Student: The target is the CheY-P phosphatase CheX from Bacillaceae.

Target sequence: MSDSMIITKLLNSAVQSIKTVIPLTFTIGEPKRLNGNVVEAHLGVLVGMTGDCKGQTILKGPTNTFSQLALAMFGMPVENEILISFTGELGNMIAGNLSTFASEQGVEMDITPPTVWEGNTTLHNIKTPIELTMNFEGAGEMSLIISVA

Starting minibinder sequence: KPLTRGEAIMNVHLRDWWRRKVAEFKEALKTAGGKEAHRLRLQIAFGQRLAKALADEVDAYKARVAQ

This is the structural model for those sequences.
């Protein structure tokens, strides 16, 4: 299976996972290859992938987007340490559910525990990152990044 | 690392969300076949594992606070 087929299947699986997990209407921009092997974010979560592909799934965006997502999903405003915990669990939900759609497409993988960061952070060694920027109605912008080595 | 009260409240909501999703997936599985059935089984297994992990964290919090 070619790398471009795997990436396409992972991106499609990611969109389906987001639709399953997040109960908001959203628009998606076209996939973009980010410059270099670096990802910058103020708040985000990284979940590793192993198996048929090796890489990471990353969600990142403004802090307010994650707060509004929690409000939409549970009717519960979250801040500070609760927001960090929610962001980690959102990463688990998206990446875990992504892996089930990927399995349906013939891509078998396991995911790792989530790593959450807060603050202006530069993530290094993110190989060939492909970004999908989503705009959730009522919550704002969030980016999903797929990286496959 | 022990949960805060706010984190425990959030975990209760997340646990219940996954239990509800697992029930929905199980209902859908009754009439599913092929690739859809395989996907649903994986979603059920994943959701059950997450719900259990969340429940274990909530139970540990409740036990700690009750002391």
């Amino acid at each position: 299976m070619s790398d471009s087929m795997i990436i396409t299947k992972l991106l499609n699986s990611a969109v389906q996972s987001i639709k399953t997990v997040i109960p908001l209407t959203f628009t998606i921009g076209e996939p973009k290859r980010l410059n270099g092997n670096v990802v910058e974010a103020h708040l985000g979560v990284l979940v590793g992938m192993t198996g048929d592909c090796k890489g990471q799934t990353i969600l990142k965006g403004p802090t307010n987007t994650f707060s509004q997502l929690a409000l939409a999903m549970f009717g519960m405003p979250v801040e500070n340490e609760i927001l960090i915990s929610f962001t980690g669990e959102l990463g688990n939900m998206i990446a875990g559910n992504l892996s089930t759609f990927a399995s349906e497409q013939g891509v078998e993988m396991d995911i790792t525990p989530p790593t959450v960061w807060e603050g202006n952070t530069t993530l290094h060694n993110i190989k060939t990152p492909i970004e999908l920027t989503m705009n959730f109605e009522g919550a704002g912008e969030m980016s999903l990044i797929i990286s496959v080595a | 690392k022990p949960l805060t009260r706010g984190e425990a409240i959030m975990n209760v909501h997340l646990r219940d969300w996954w239990r509800r999703k697992v029930a929905e997936f199980k209902e859908a599985l009754k009439t599913a076949g092929g690739k859809e059935a395989h996907r649903l089984r994986l979603q059920i297994a994943f959701g059950q594992r997450l719900a259990k992990a969340l429940a274990d964290e909530v139970d540990a919090y409740k036990a700690r606070v009750a002391q």

Tutor: Every structure and outcome here comes from a computational prediction, and none from a measurement.

Student: After M10->E, does the binder hold the target more or less avidly?

Tutor: Less avidly, the prediction suggests. M10, in the binder's first helix, rests against the target's M76, I82, S85 and F86. The candidate cannot be placed reliably, so its contacts are unknown, but burying a charge in that largely hydrophobic patch is probably costly. The starting design remains the parent sequence, the best so far, from which each candidate is made.

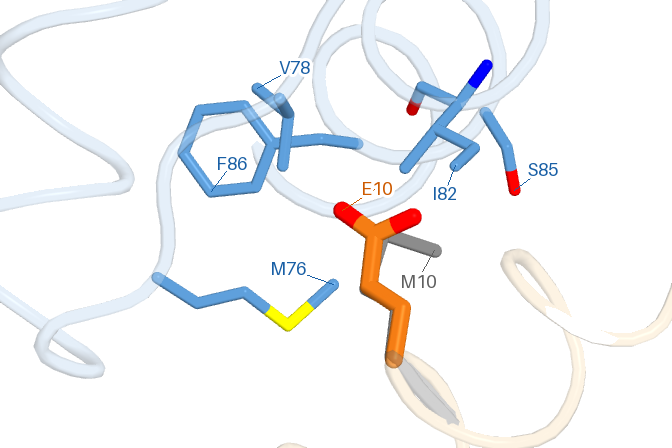
M10->E overlaid on the parent's pose, with the old side chain gray, the new one orange, and target residues M76, V78, I82, S85 and F86 blue. Throughout, dashed lines are the polar contacts of just the one model drawn; only those that persist from model to model count as bonds in the text.

Student: True or false: the L54->I candidate would outperform the parent sequence in binding the target.

Tutor: False, it is predicted to underperform. L54, in the binder's second helix, only grazes the target's E89, and the candidate's placement is uncertain. So faint a contact does not explain the loss, though isoleucine branches near the backbone and may suit the helix less well.

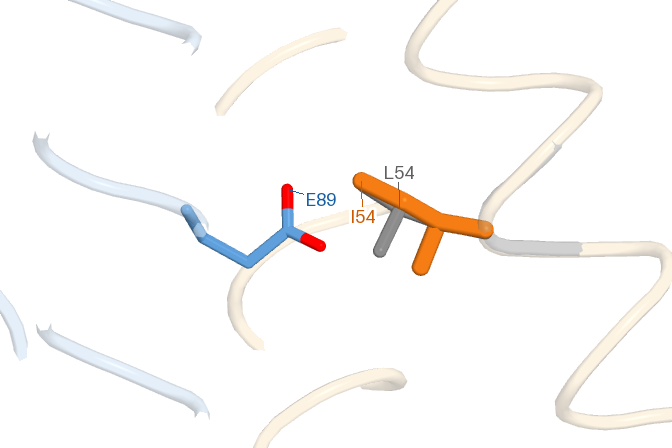
L54->I overlaid on the parent's pose, beside target residue E89.

Student: How should W18->Y be ranked against the parent sequence?

Tutor: Below it in predicted binding. W18, in the binder's first helix, leans on the target's M93. No dependable arrangement emerges with tyrosine. It is still aromatic, but its smaller ring may cover the methionine less fully.

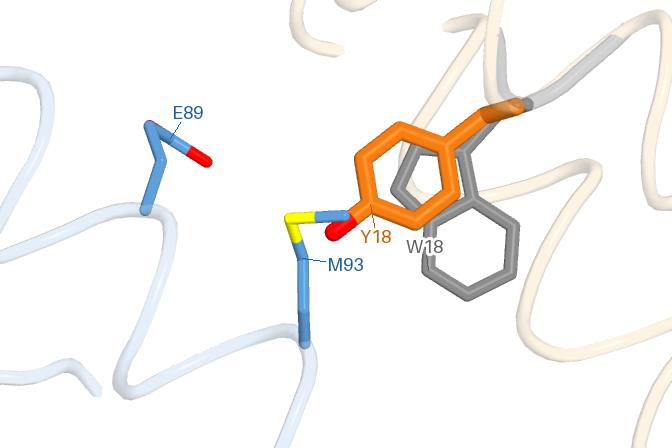
W18->Y superimposed on the parent's pose, with target residues E89 and M93.

Student: True or false: with Q43->V, the binder no longer binds as well as the parent sequence.

Tutor: True, it is expected to bind less well. From the binder's second helix, Q43 hydrogen-bonds to the target's N97 and lies against T100. Where valine would sit is unclear, but its short, nonpolar side chain cannot make that hydrogen bond.

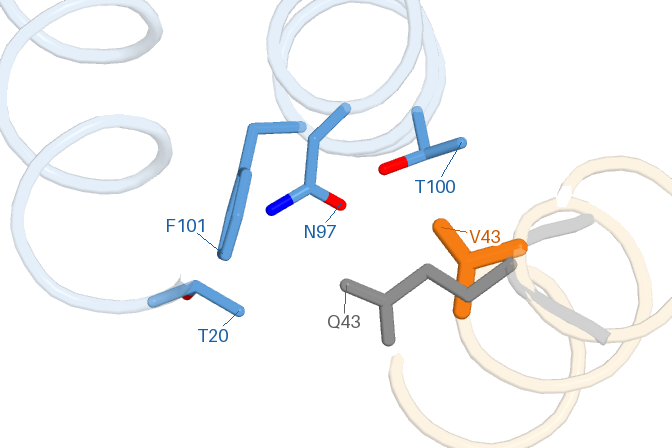
Q43->V laid over the parent's pose, with target residues T20, N97, T100 and F101.

Student: Could H13->K cost the binder some of its grip on the target?

Tutor: Yes, the modelled grip loosens. H13, in the binder's first helix, sits against the target's F74, while the lysine candidate has no trustworthy placement. A flat, mostly neutral ring is plausibly a better neighbour for phenylalanine than a flexible chain with a charged tip.

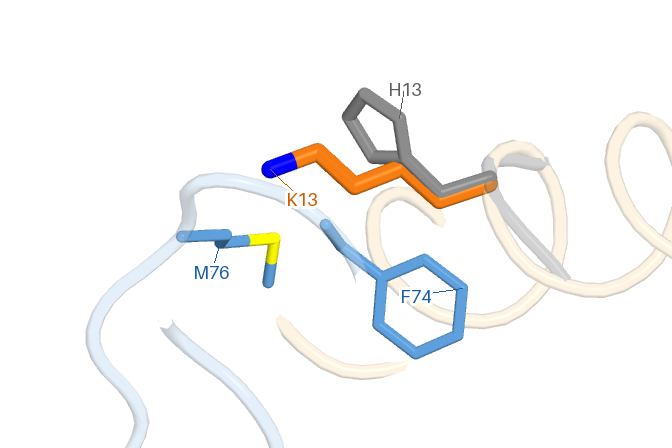
H13->K overlaid on the parent's pose, near target residues F74 and M76.

Student: After F46->R, is binding more or less avid?

Tutor: Less avid, by the prediction. F46, in the binder's second helix, lies over the target's G96. Glycine has no side chain, so it leaves a stretch of helix surface that a ring can cover. Arginine's contacts are unresolved, but a long, charged chain probably fits that spot poorly.

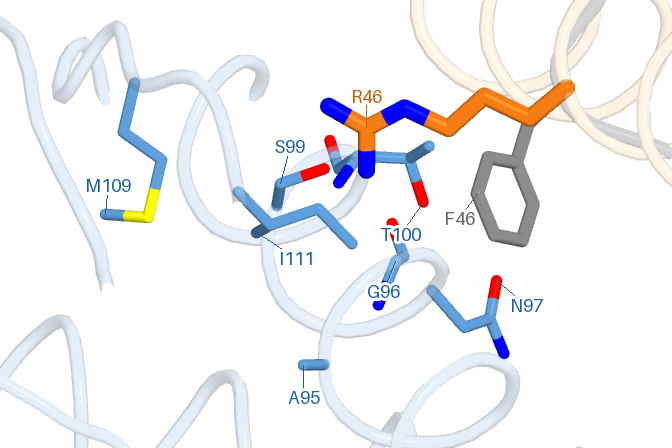
F46->R laid over the parent's pose, with target residues including G96, N97, T100 and I111.

Student: True or false: Q43->S would outperform the parent sequence.

Tutor: False, it is computed to bind less well. This candidate also lacks a reliable pose. Serine can form hydrogen bonds, but is probably too short to reach the target's N97 and T100 as glutamine does. Together with valine, it suggests that the position needs reach, and that polarity alone is not enough.

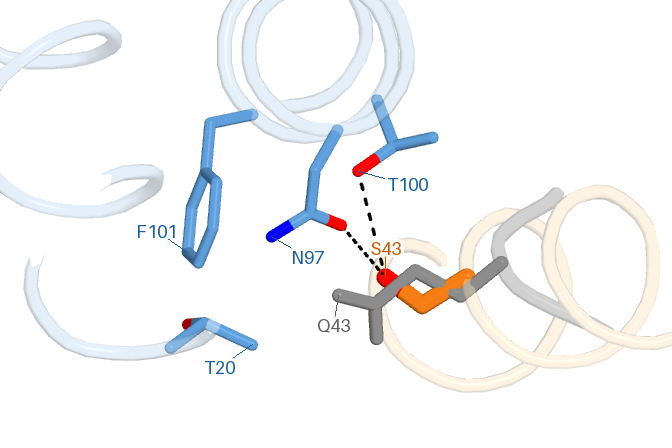
Q43->S with target residues T20, N97, T100 and F101.

Student: Where does R39->V rank against the parent sequence?

Tutor: Below it, in the prediction. R39, in the binder's second helix, stretches along the target's T100, F101 and E104 and forms a salt bridge with E104. The valine complex is uncertain, but valine has neither the length for that packing nor the charge for that pairing.

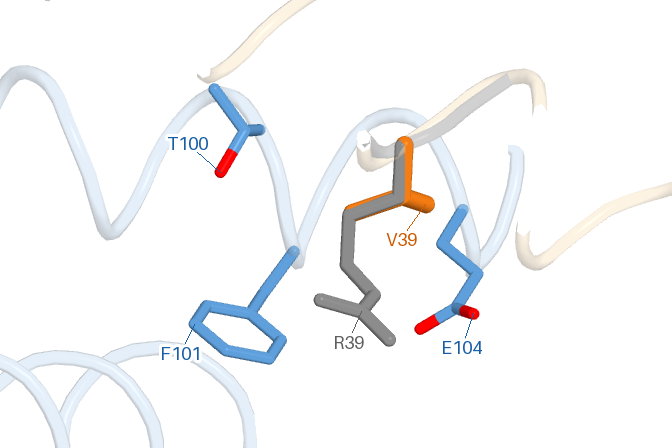
R39->V superimposed on the parent's pose, with target residues T100, F101 and E104.

Student: True or false: with K21->Q, the binder no longer holds the target as well as the parent sequence does.

Tutor: True, predicted binding falls. K21, in the binder's first helix, just brushes the target's T20, and the glutamine candidate cannot be positioned with confidence. These contacts offer no clear reason for the drop.

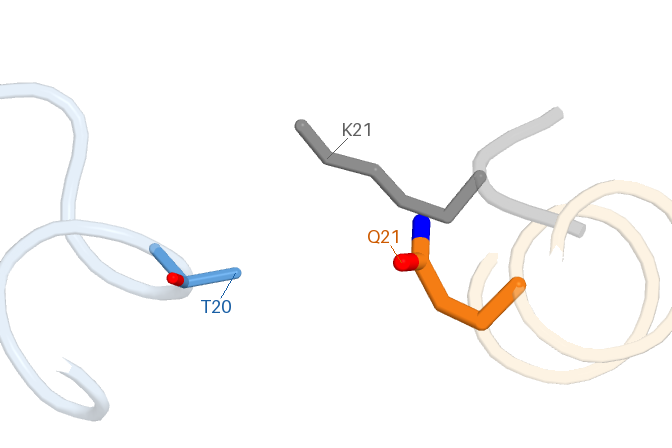
K21->Q beside target residue T20.

Student: Could W17->L cost the binder some grip?

Tutor: Yes, the grip is expected to loosen. W17, in the binder's first helix, spans a hydrophobic surface formed by the target's V21, F74 and M93. Leucine's placement is unsettled. It is hydrophobic too, but likely too small to bridge those residues as the broad indole ring does.

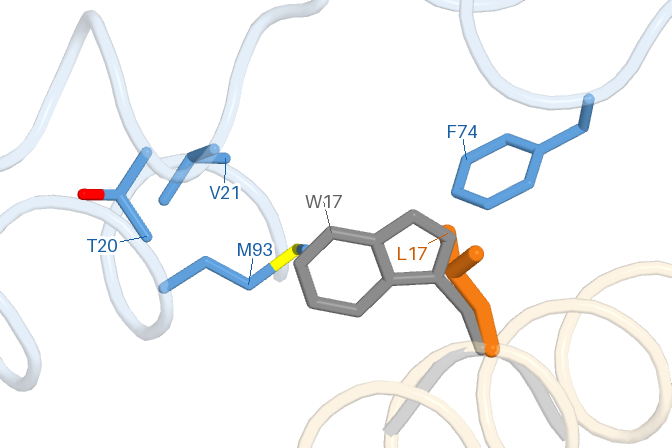
W17->L overlaid on the parent's pose, with target residues T20, V21, F74 and M93.

Student: After M10->S, does the binder bind more or less avidly?

Tutor: Less avidly, it seems from the prediction, and without a dependable pose. Small, polar serine would probably leave unfilled the space that methionine occupies against the target's M76, I82, S85 and F86. Since both serine and glutamate lose, missing hydrophobic bulk is a likelier shared cause than charge.

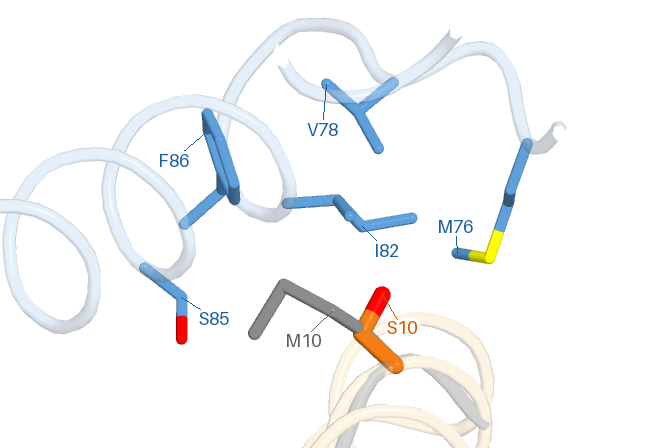
M10->S laid over the parent's pose, with target residues M76, V78, I82, S85 and F86.

Student: True or false: the F46->H candidate would outperform the parent sequence.

Tutor: False, the two are predicted to roughly tie. Histidine keeps a flat ring that might cover the target's G96 as phenylalanine does, which would fit with arginine faring worse. Its pose is uncertain, however, so this is only an inference. The parent sequence keeps F46.

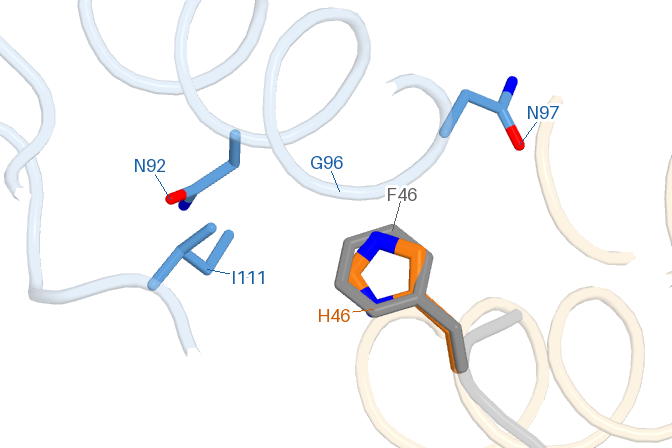
F46->H with target residues N92, G96, N97 and I111.

Student: How should R39->N be ranked against the parent sequence?

Tutor: Below it in computed binding. Asparagine's contacts cannot be assigned, but it is short and neutral, so it cannot replace the salt bridge to the target's E104 and may miss T100 and F101. As with valine, the loss points to arginine's length, its charge, or both.

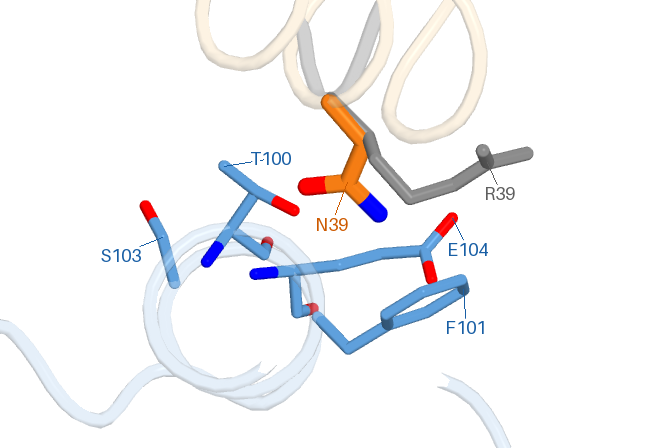
R39->N overlaid on the parent's pose, with target residues T100, F101, S103 and E104.

Student: True or false: with K21->E, the binder no longer matches the parent sequence in binding.

Tutor: True, it is modelled to bind less well. Lysine's light touch on the target's T20 again explains little, and the candidate has no settled placement. Glutamine and glutamate both shorten the side chain and remove its positive charge, so either feature could matter, perhaps within the binder itself.

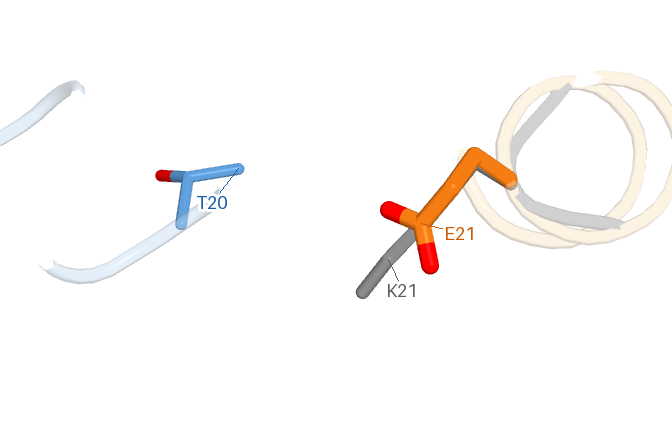
K21->E superimposed on the parent's pose, beside target residue T20.

Student: Could E7->Q cost the binder some of its grip?

Tutor: No, the predicted grip tightens. E7, early in the binder's first helix, rests against the target's I82 and S85. Q7 hydrogen-bonds to S85, and the binder's loop residue T4 gains a hydrogen bond to the target's E81. The amide can donate a hydrogen bond where glutamate cannot, and dropping a negative charge may ease the approach to E81. This candidate becomes the parent sequence.

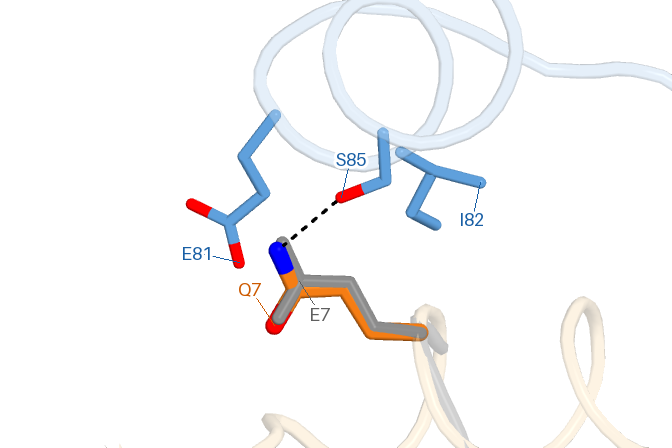
E7->Q with target residues E81, I82 and S85.

Student: After M10->L on this new parent sequence, does the binder bind more or less avidly?

Tutor: Far more avidly, according to the prediction. In this parent, the binder's M10 touches the target's F74, M76 and I82, whereas L10 nestles against M76, I82, S85 and F86. Methionine has those same partners in the starting design, so their identity alone does not explain so large a gain. Leucine keeps the hydrophobic bulk that glutamate and serine lack, and being less flexible than methionine, it may fill the patch more steadily. L10 is carried forward with Q7.

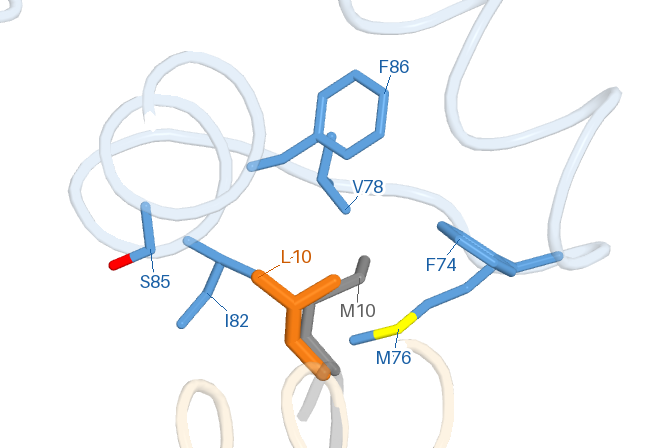
M10->L with target residues F74, M76, V78, I82, S85 and F86.

Student: True or false: adding L50->R would outperform that parent sequence.

Tutor: True, and by a wide predicted margin. L50, in the binder's second helix, hardly reaches the target's E89 and N92. R50 forms a salt bridge with E89 and lies along N92, so a long, positive side chain seems to suit this acidic, polar spot much better.

Elsewhere, the binder's W18 gains a hydrogen bond to the target's E89, its W17 meets the target's M73, and its T4 settles against the target's E81. Arginine may hold E89 in place and help seat the whole binder. R50 joins Q7 and L10 in the parent sequence.

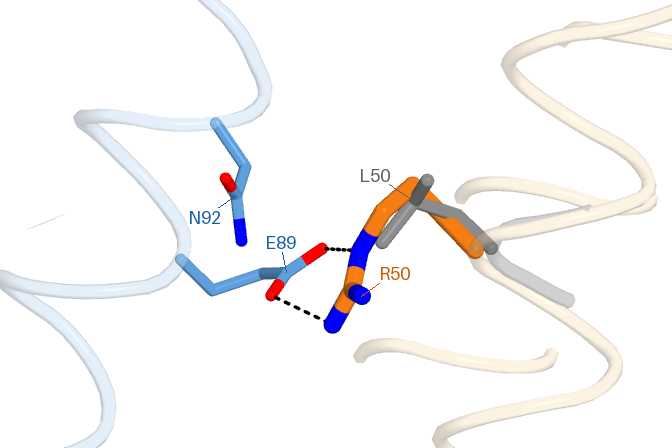
L50->R with target residues E89 and N92.

Student: How should E36->L be ranked against the parent sequence?

Tutor: Below it in predicted binding, so E36 stays. At this position in the binder's second helix, glutamate and leucine alike only skim the target's E104. Farther away, packing is lost between the binder's T4 and the target's E81, and between the binder's F25 and the target's T20. That may reflect a shift in how the binder sits, though the local contact does not show why.

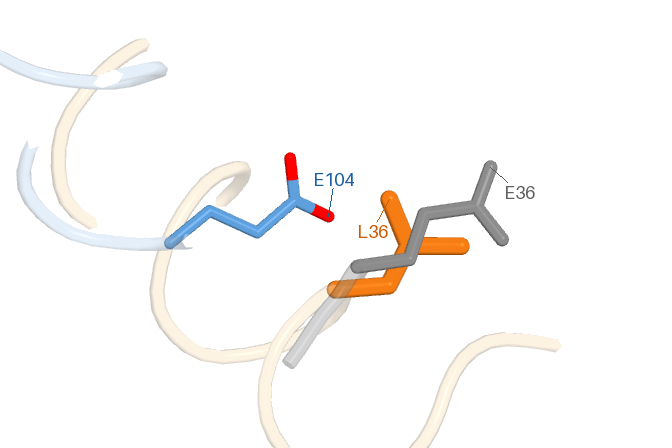
E36->L beside target residue E104.

Student: Which design is best overall?

Tutor: The one carrying E7->Q/M10->L/L50->R. It is predicted to bind far better than the starting design, and its interface is modelled with confidence.

Final sequence: KPLTRGQAILNVHLRDWWRRKVAEFKEALKTAGGKEAHRLRLQIAFGQRRAKALADEVDAYKARVAQ

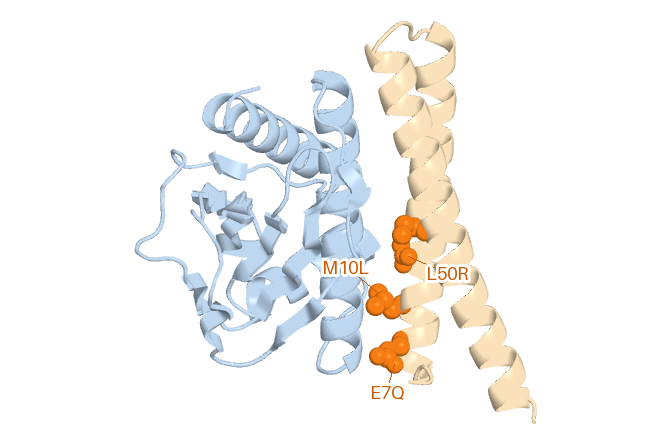
The whole final complex, with the target pale blue, the binder pale orange, and the side chains changed by E7->Q/M10->L/L50->R as orange spheres.

Student: What does this target want from a binder?

Tutor: On the binder's first helix, the predictions favor hydrophobic and ring-shaped side chains. Leucine at 10 fits the target's M76, I82 and F86, histidine at 13 lies against F74, and tryptophan at 17 covers V21, M73, F74 and M93. Tryptophan at 18 both touches the target's M93 and hydrogen-bonds to E89. At the edge of this surface, neutral glutamine at 7 is favored over glutamate beside the target's E81 and S85.

On the second helix, they favor long polar side chains that reach their partners: arginine at 50 for the target's E89, arginine at 39 for E104, and glutamine at 43 for N97. Position 46 appears to want a flat ring over the target's G96, with phenylalanine and histidine about equal. The binder's I9, L14, H38 and L42 also make contact, but no candidate tests them.

The predictions disfavor polar or charged residues at 10, smaller side chains at 17, 18, 39 and 43, and long positive chains in place of the rings at 13 and 46. They also favor keeping the binder's K21, E36 and L54, since even a residue with little contact can be costly to change.